# Reading a Nanobody Interface: Notes on a Leucine-Rich Helical Site

## The target and its site

The target was the epsilon subunit of DNA polymerase III, the bacterial replicase; epsilon is its proofreading subunit. The sequence used may be only one domain of it.

Target sequence: MDPELLSLLVTRTMPFGKYQGRLIADLPGPYLAWFARKGFPPGELGRLLALMLELDHNGLSSLLTPLRQSAGKPSDKSQGKPAGKSAGKSVGKP

The binder was a nanobody, a single antibody domain that contacts its target mainly through three loops, CDR1, CDR2 and CDR3. Both chains are numbered sequentially.

Starting nanobody: DVQLVESGGGLVQPGGSLRLSCAASESISSRGLMAWYRQGPGEQRELVAVILSGGYILYADSVKGRFTISRDNAKNMVYLLMSNLRPEDTAVYYCNRGKNAPWGQGTQVTVSS

This is the structural model for those sequences.
Amino acid sequence: MDPELLSLLVTRTMPFGKYQGRLIADLPGPYLAWFARKGFPPGELGRLLALMLELDHNGLSSLLTPLRQSAGKPSDKSQGKPAGKSAGKSVGKP
Amino acid sequence: DVQLVESGGGLVQPGGSLRLSCAASESISSRGLMAWYRQGPGEQRELVAVILSGGYILYADSVKGRFTISRDNAKNMVYLLMSNLRPEDTAVYYCNRGKNAPWGQGTQVTVSS
């Protein structure tokens, strides 16, 4: 029972992998789906990834905007693509 | 296949209240995502409120503080309590299990000036 789990989506970052350092709420849907196929990590991270996948799969990510404001994150949509790292590099898998 | 049936719509004055109901036509797991959407005249369908599978609830900013979504798992029912209704809330309201699920016929809510 963790009533704050939603706010963690916009405050916690991915601790490893292709998108290390990116907010959980900003992870791409295909990356999240990969975890569903291979198994989510144990503990809080796995719960956050699963919750974020549910939001993304159902097109609900925009509902996190108020939580981003409460967490002090600007609503700047130019947070753009990560540093030129492209998911389109032909071998870029999580 | 599971169908969802919306009911409880009607004509109401500004400032009034209505409670919408969403019932499954067959036995379903009531622990999955359930959402209310609405579509006003000439507008695209928009999300209003959602209960996520973990029980977390989210609202569109336009209805936050005025609408309440709830679920009765024993009855396989989801409700939308609408308070302080405004003319711009006039729409057909739909409940749905997720973005790729079939849509029902909806229930009309009309808030007359």

The starting design sat against target helices lined with leucines. From CDR2, binder L52 lay against target E54 and L55, and S53 hydrogen-bonded to E54 through both its backbone and its side chain. Binder Y56 reached D2, L5, L6 and L51, while L58 covered L6 and L63. Binder V50 and L47 met L60, with L47 also touching L63. From CDR1, L33 rested on E54 and N58. From CDR3, the K99 side chain hydrogen-bonded to the backbone of H57 and lay along N58.

All structures and all outcomes here, whether gains, losses or ties, are computed estimates, not measurements. Whether any of these designs really binds is unknown.

Each trial altered the best design so far, called the reference. A set of mutations was carried forward only if it was predicted to improve on the reference.

## CDR2 against E54 and L55, with CDR3 alongside

Trial 1 combined L52M in CDR2 with K99L in CDR3. The pair was predicted to bind more weakly than the reference, here the starting design. L52 had covered target E54 and L55, and K99 had held H57 and N58. The model gave no dependable placement for the double mutant, so its new contacts cannot be read. Both replacements are hydrophobic, and the cause of the loss stays open.

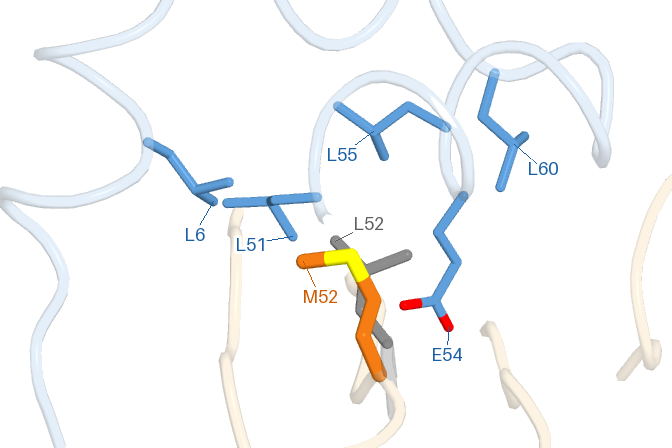
Close-up of L52M near target L6, L51, E54, L55 and L60, with the old side chain in gray, the new one in orange and the target residues in blue. Dashes in these pictures mark polar contacts in a single prediction; the text follows the consensus of the predictions, so the two can differ.

## The tip of CDR2

Trial 2 joined S53Q/G54F, two neighbors at the tip of CDR2. Predicted binding was improved, and both mutations entered the reference. Q53 kept its backbone hydrogen bond to target E54, and its side chain now bonded to the backbone of A50. G54 had hardly met the target; F54 lay against R47, A50 and L51. The likely gain was a hydrophobic, aromatic side chain where there had been none, though the trial cannot divide credit between the two. Contact between binder V50 and target L60 was lost.

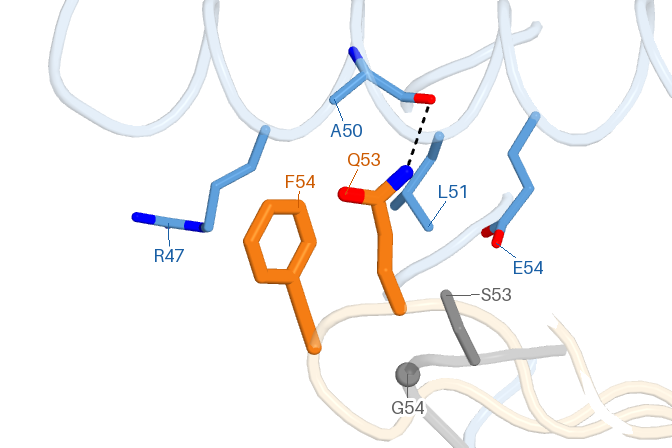
Close-up of S53Q and G54F beside target R47, A50, L51 and E54.

Trial 3 tested Q53Y/F54H/Y56M. This set was predicted to be very harmful. In the reference, Q53 engaged A50 and E54, F54 covered R47, A50 and L51, and Y56 lay on L5, L6 and L51. No trustworthy pose emerged for the variant. Histidine is more polar than phenylalanine, which may have suited A50 and L51 poorly, but three changes came together and none can be singled out.

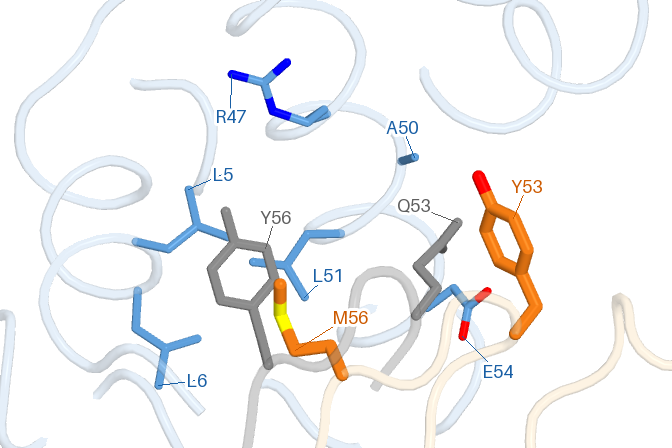
Close-up of Y56M and Q53Y near target L5, L6, R47, A50, L51 and E54.

Trial 4 brought G55N/Y56V/L58V, along the strand side of CDR2. The variant was predicted to bind much more tightly, and all three mutations were carried forward. Yet the contacts at these positions shrank: V56 kept L5 and L6 but gave up L51, V58 kept L63 but gave up L6, and position 55 touched nothing steadily before or after. Elsewhere, binder F54 gained contact with L5. One inference is that the smaller valines left F54 more room; the contacts do not fully explain so large a gain.

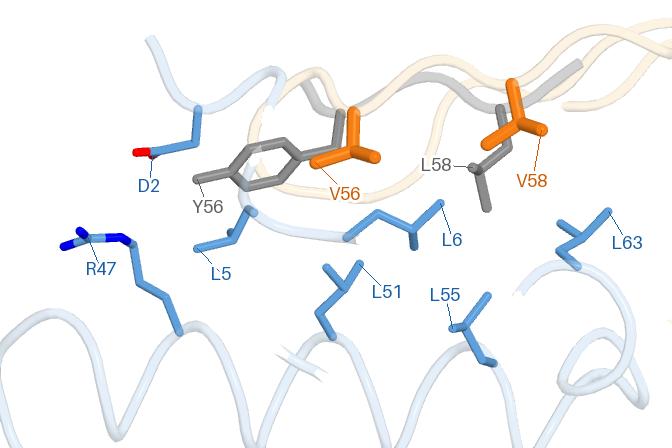
Close-up of Y56V and L58V near target D2, L5, L6, R47, L51, L55 and L63.

## The CDR1 edge, the CDR2 tip and the base of CDR3

Trial 5 changed R31H/G32S in CDR1 and N100E in CDR3. Predicted binding was essentially unchanged, so the reference stood. Residues 31 and 32 only grazed target E54 in either form, and residue 100 had no steady contact. Mutations at such a sparse edge had little to gain or lose.

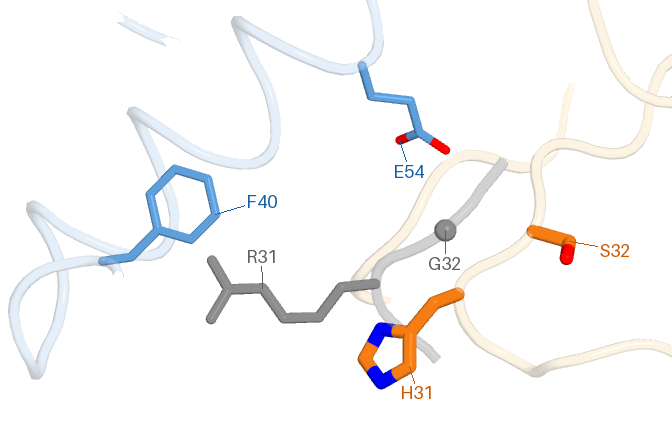
Close-up of R31H and G32S near target F40 and E54.

Trial 6 paired F54V in CDR2 with R97M in CDR3. Together they were predicted to be severely harmful. F54 had covered L5, R47 and A50, whereas V54 merely grazed L5. R97 lost only a faint touch on N58, and binder L33 lost E54. Valine is hydrophobic too, but smaller and not aromatic, so it probably left much of this patch uncovered.

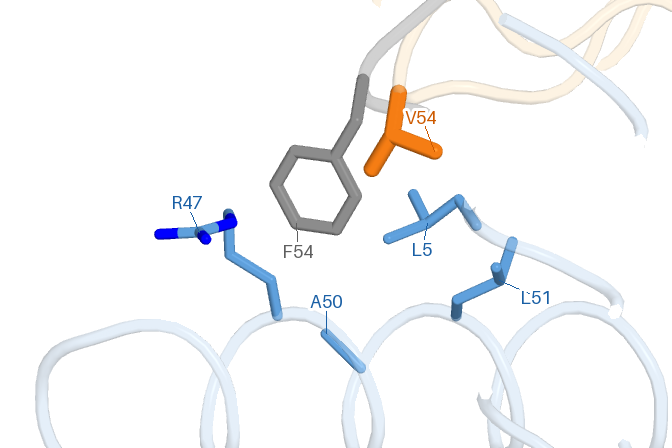
Close-up of F54V near target L5, R47, A50 and L51.

Trial 7 returned to R31H/G32S, this time with A101S in CDR3. The result was predicted to be harmless, about level with the reference. H31 still grazed E54, S32 lost its slight touch there, and residue 101 was clear of the target in both forms. Again, little contact was at stake.

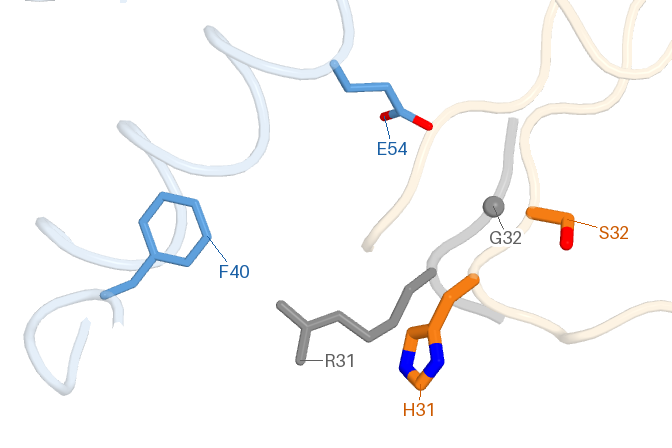
Close-up of R31H and G32S near target F40 and E54.

Trial 8 assembled G32Q/R97K/K99V. Predicted binding held about level. Q32 grazed E54 as G32 had, and K97 lost R97's faint touch on N58. K99 had hydrogen-bonded to N58 through its backbone and lain against it; V99 kept the packing without the bond. Contact with N58 apparently did not depend on the lysine's charge.

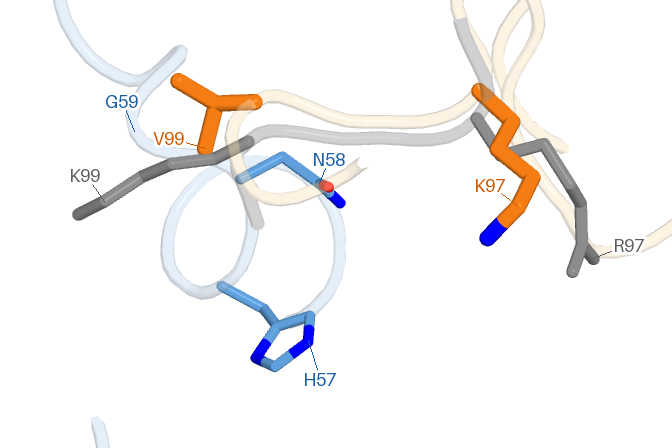
Close-up of K99V and R97K near target H57, N58 and G59.

Trial 9 put F54V together with G32S in CDR1 and G98F in CDR3. The set was predicted to bind far more weakly. No reliable pose was found, so only the reference contacts can be described: F54 on L5, R47 and A50, with G32 and G98 just grazing E54 and N58. The loss of phenylalanine's bulk at 54 is a plausible contributor, but the large new side chain at 98 could be another.

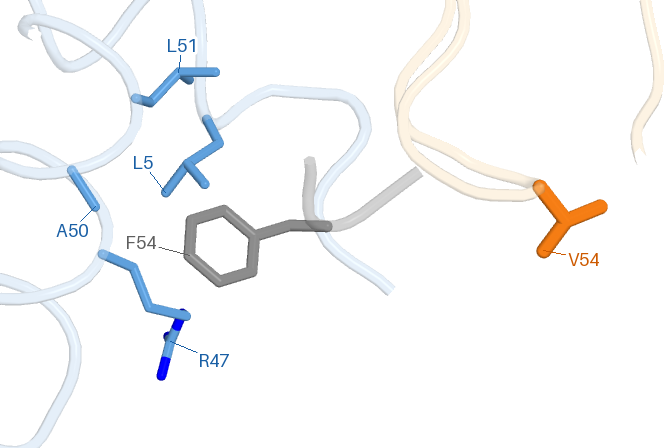
Close-up of F54V, laid onto the earlier design's pose, near target L5, R47, A50 and L51.

## Q53 and its neighbors

Trial 10 combined L33I in CDR1, Q53R in CDR2 and G98R in CDR3. The variant was predicted to be harmful, though not drastically so. I33 kept L33's contacts with E54 and N58, and R98 grazed N58 much as G98 had. The visible change was at 53: arginine kept the backbone hydrogen bond to E54 but lost the side-chain bond to A50's backbone and the contact with L51. That loss may explain the drop, though the trial did not isolate it.

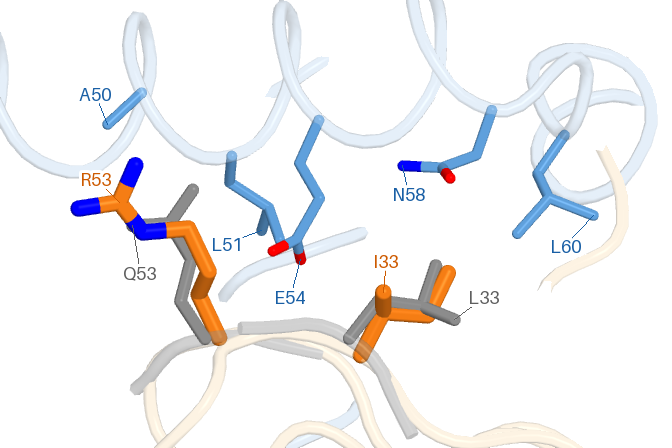
Close-up of Q53R and L33I near target A50, L51, E54, N58 and L60.

Trial 11 tried L52N/K99T. Predicted binding was greatly reduced. L52 had rested on L51, E54 and L55, and K99 on N58; the variant gave no pose firm enough to read. Asparagine is polar, probably a poor exchange for leucine beside L51 and L55, but the share owed to K99T is unknown.

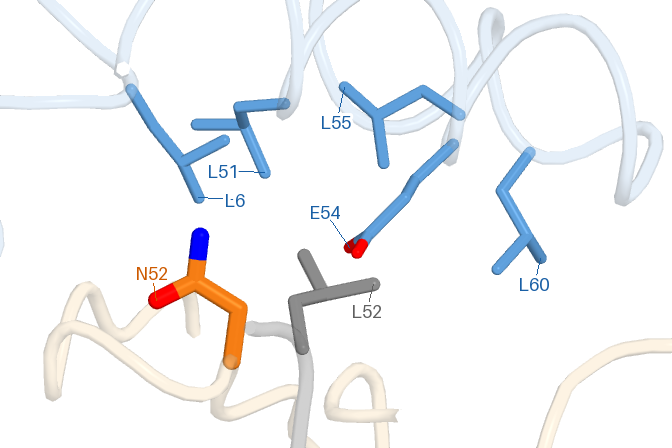
Close-up of L52N near target L6, L51, E54, L55 and L60.

Trial 12 joined Q53S/F54Q/V58L. It was predicted to bind far more weakly, even though several contacts were gained. S53 bonded to E54 through backbone and side chain but let go of A50 and L51. Q54 hydrogen-bonded to the backbone of R47 and lay against that residue, losing L5 and A50. L58 added L6, and V56 added L51. A polar glutamine probably could not replace phenylalanine's hydrophobic cover, although three changes were made at once.

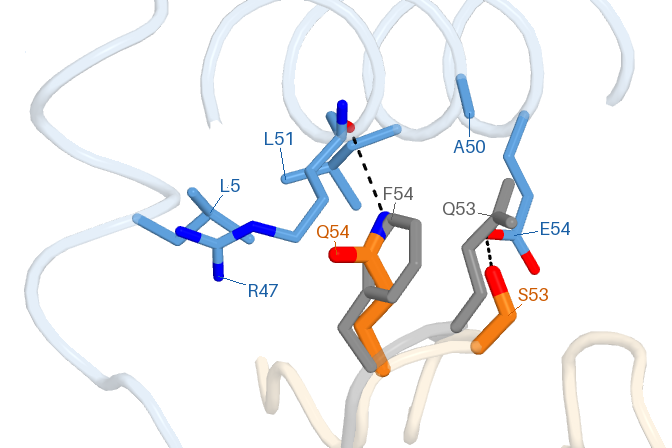
Close-up of F54Q and Q53S near target L5, R47, A50, L51 and E54.

## Positions 56 and 58 beside the leucines

Trial 13 enlarged both valines, V56L/V58I. The pair was predicted to be harmful. L56 added D2 and L51 to its contacts with L5 and L6, and I58 added L6 to L63, while F54 lost A50. The extra bulk may have disturbed F54's placement. Here, more contacts at the mutated positions did not mean stronger predicted binding.

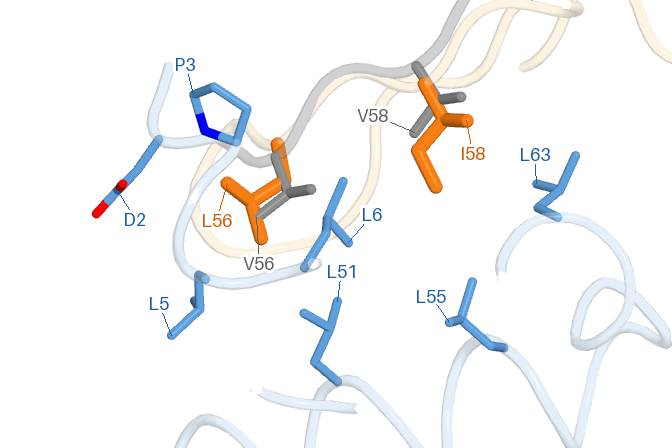
Close-up of V56L and V58I near target D2, P3, L5, L6, L51, L55 and L63.

## CDR2 as a connected surface

Trial 14 made L52H/F54Q. Predicted binding fell sharply. L52 had covered L51, E54 and L55, and F54 had covered L5, R47 and A50, but the double mutant had no dependable pose. Two hydrophobic side chains became polar ones, a likely mismatch with the leucines nearby.

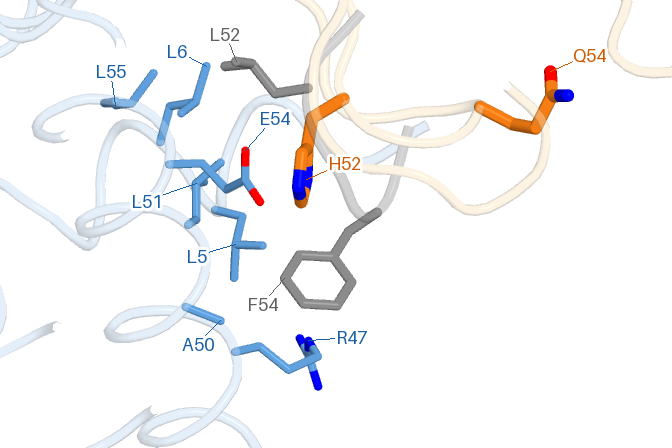
Close-up of L52H and F54Q near target L5, L6, R47, A50, L51, E54 and L55.

Trial 15 combined F54V/V58I/R97M. The set was predicted to be very harmful. V54 only grazed L51 and E54, while I58 gained L6. Losses spread beyond the mutations: L33 left E54, L52 left L51, and the Q53 side chain lost its bond to A50's backbone. Valine's smaller size probably left the tip poorly anchored.

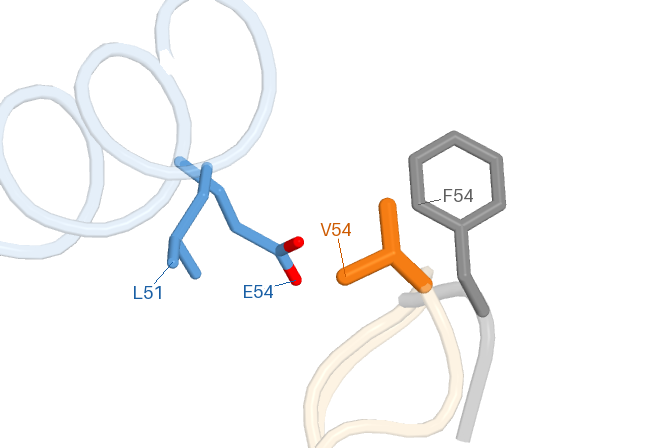
Close-up of F54V, with the old binder laid onto the new pose, near target L51 and E54.

Trial 16 introduced three aromatic residues, L52W/Q53Y/F54W. The variant was predicted to bind much more weakly. No pose was settled enough to show what replaced the contacts of L52, Q53 and F54. Tryptophan is hydrophobic but larger than either residue it replaced, so crowding is possible, though unconfirmed.

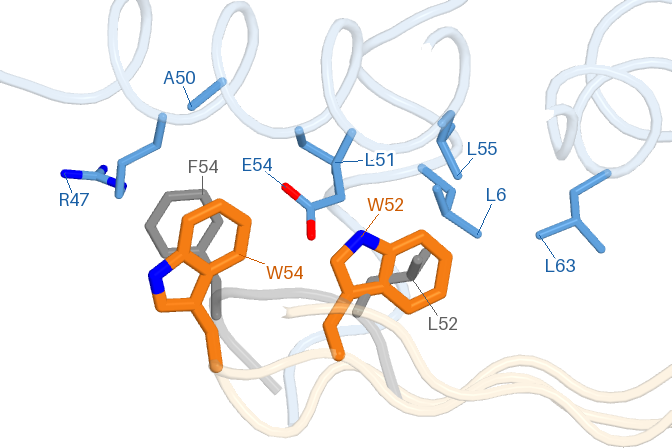
Close-up of L52W and F54W near target L6, R47, A50, L51, E54, L55 and L63.

Trial 17 tested Q53Y/V56Y. Predicted binding was strongly reduced. Y56 gained D2, P3 and a side-chain hydrogen bond to P3's backbone. Y53 kept its backbone bond to E54 but lost the side-chain bond to A50's backbone. Nearby, L52 lost E54, and F54 lost L5 and A50. The new tyrosine contacts apparently did not repay those losses.

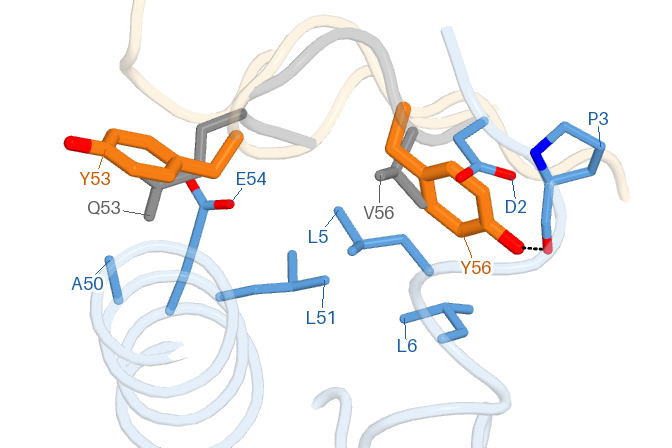
Close-up of V56Y and Q53Y near target D2, P3, L5, L6, A50, L51 and E54.

Trial 18 kept V56Y but paired it with Q53S. This, too, was predicted to be very harmful. S53 bonded to E54 through backbone and side chain but lost A50 and L51. Y56 touched only L5, and F54 lost that same residue. Serine's shorter side chain probably could not reach as glutamine had.

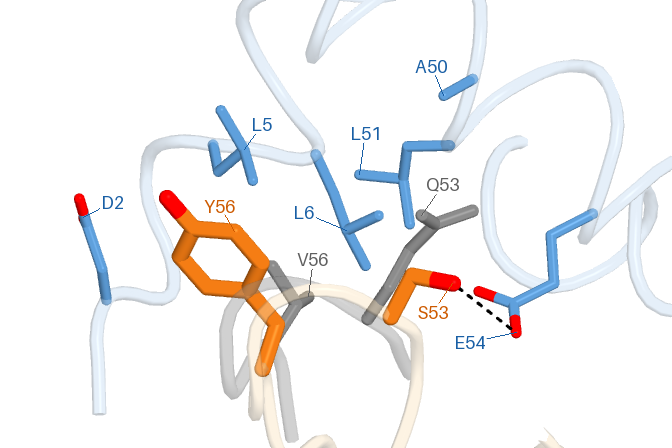
Close-up of Q53S and V56Y near target D2, L5, L6, A50, L51 and E54.

## The complete interface

The best design overall was the reference set in trial 4, which carried S53Q/G54F/G55N/Y56V/L58V. It was predicted to bind far more tightly than the starting nanobody, with moderate confidence in its modelled interface.

Final nanobody: DVQLVESGGGLVQPGGSLRLSCAASESISSRGLMAWYRQGPGEQRELVAVILQFNVIVYADSVKGRFTISRDNAKNMVYLLMSNLRPEDTAVYYCNRGKNAPWGQGTQVTVSS

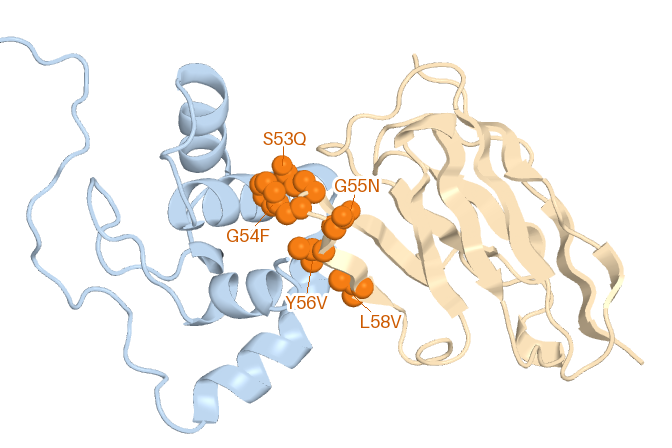
The whole final complex, with the target in pale blue, the binder in pale orange and the side chains that differ from the start as orange spheres.

## What this target wants from a binder

The predictions favor a mostly hydrophobic CDR2 with one well-placed polar residue. At 54 they favor phenylalanine over L5, R47 and A50: every set replacing it with valine, glutamine, histidine or tryptophan did far worse, though always alongside other changes. At 52 they favor leucine against L51, E54 and L55; methionine, asparagine, histidine and tryptophan all appeared in losing sets.

At 53, glutamine could bond to A50's backbone through its side chain and to E54 through its own backbone. Serine, arginine and tyrosine were never better, but never tested alone. At 56 and 58, compact valines beside L5, L6 and L63 were favored over bulkier residues, even where those made more contacts. The value of N55, which touched nothing steadily, is unproven.

L33 covered E54 and N58, and isoleucine there kept the same contacts but was tested only in a losing set. At 99, packing on N58 seemed to matter more than charge, since valine was tolerated. Positions 31 and 32 accepted the polar changes tried and offered little leverage. The predictions advise against polar replacements at 52 and 54, against added bulk at 56 and 58, and against judging a design by its number of contacts.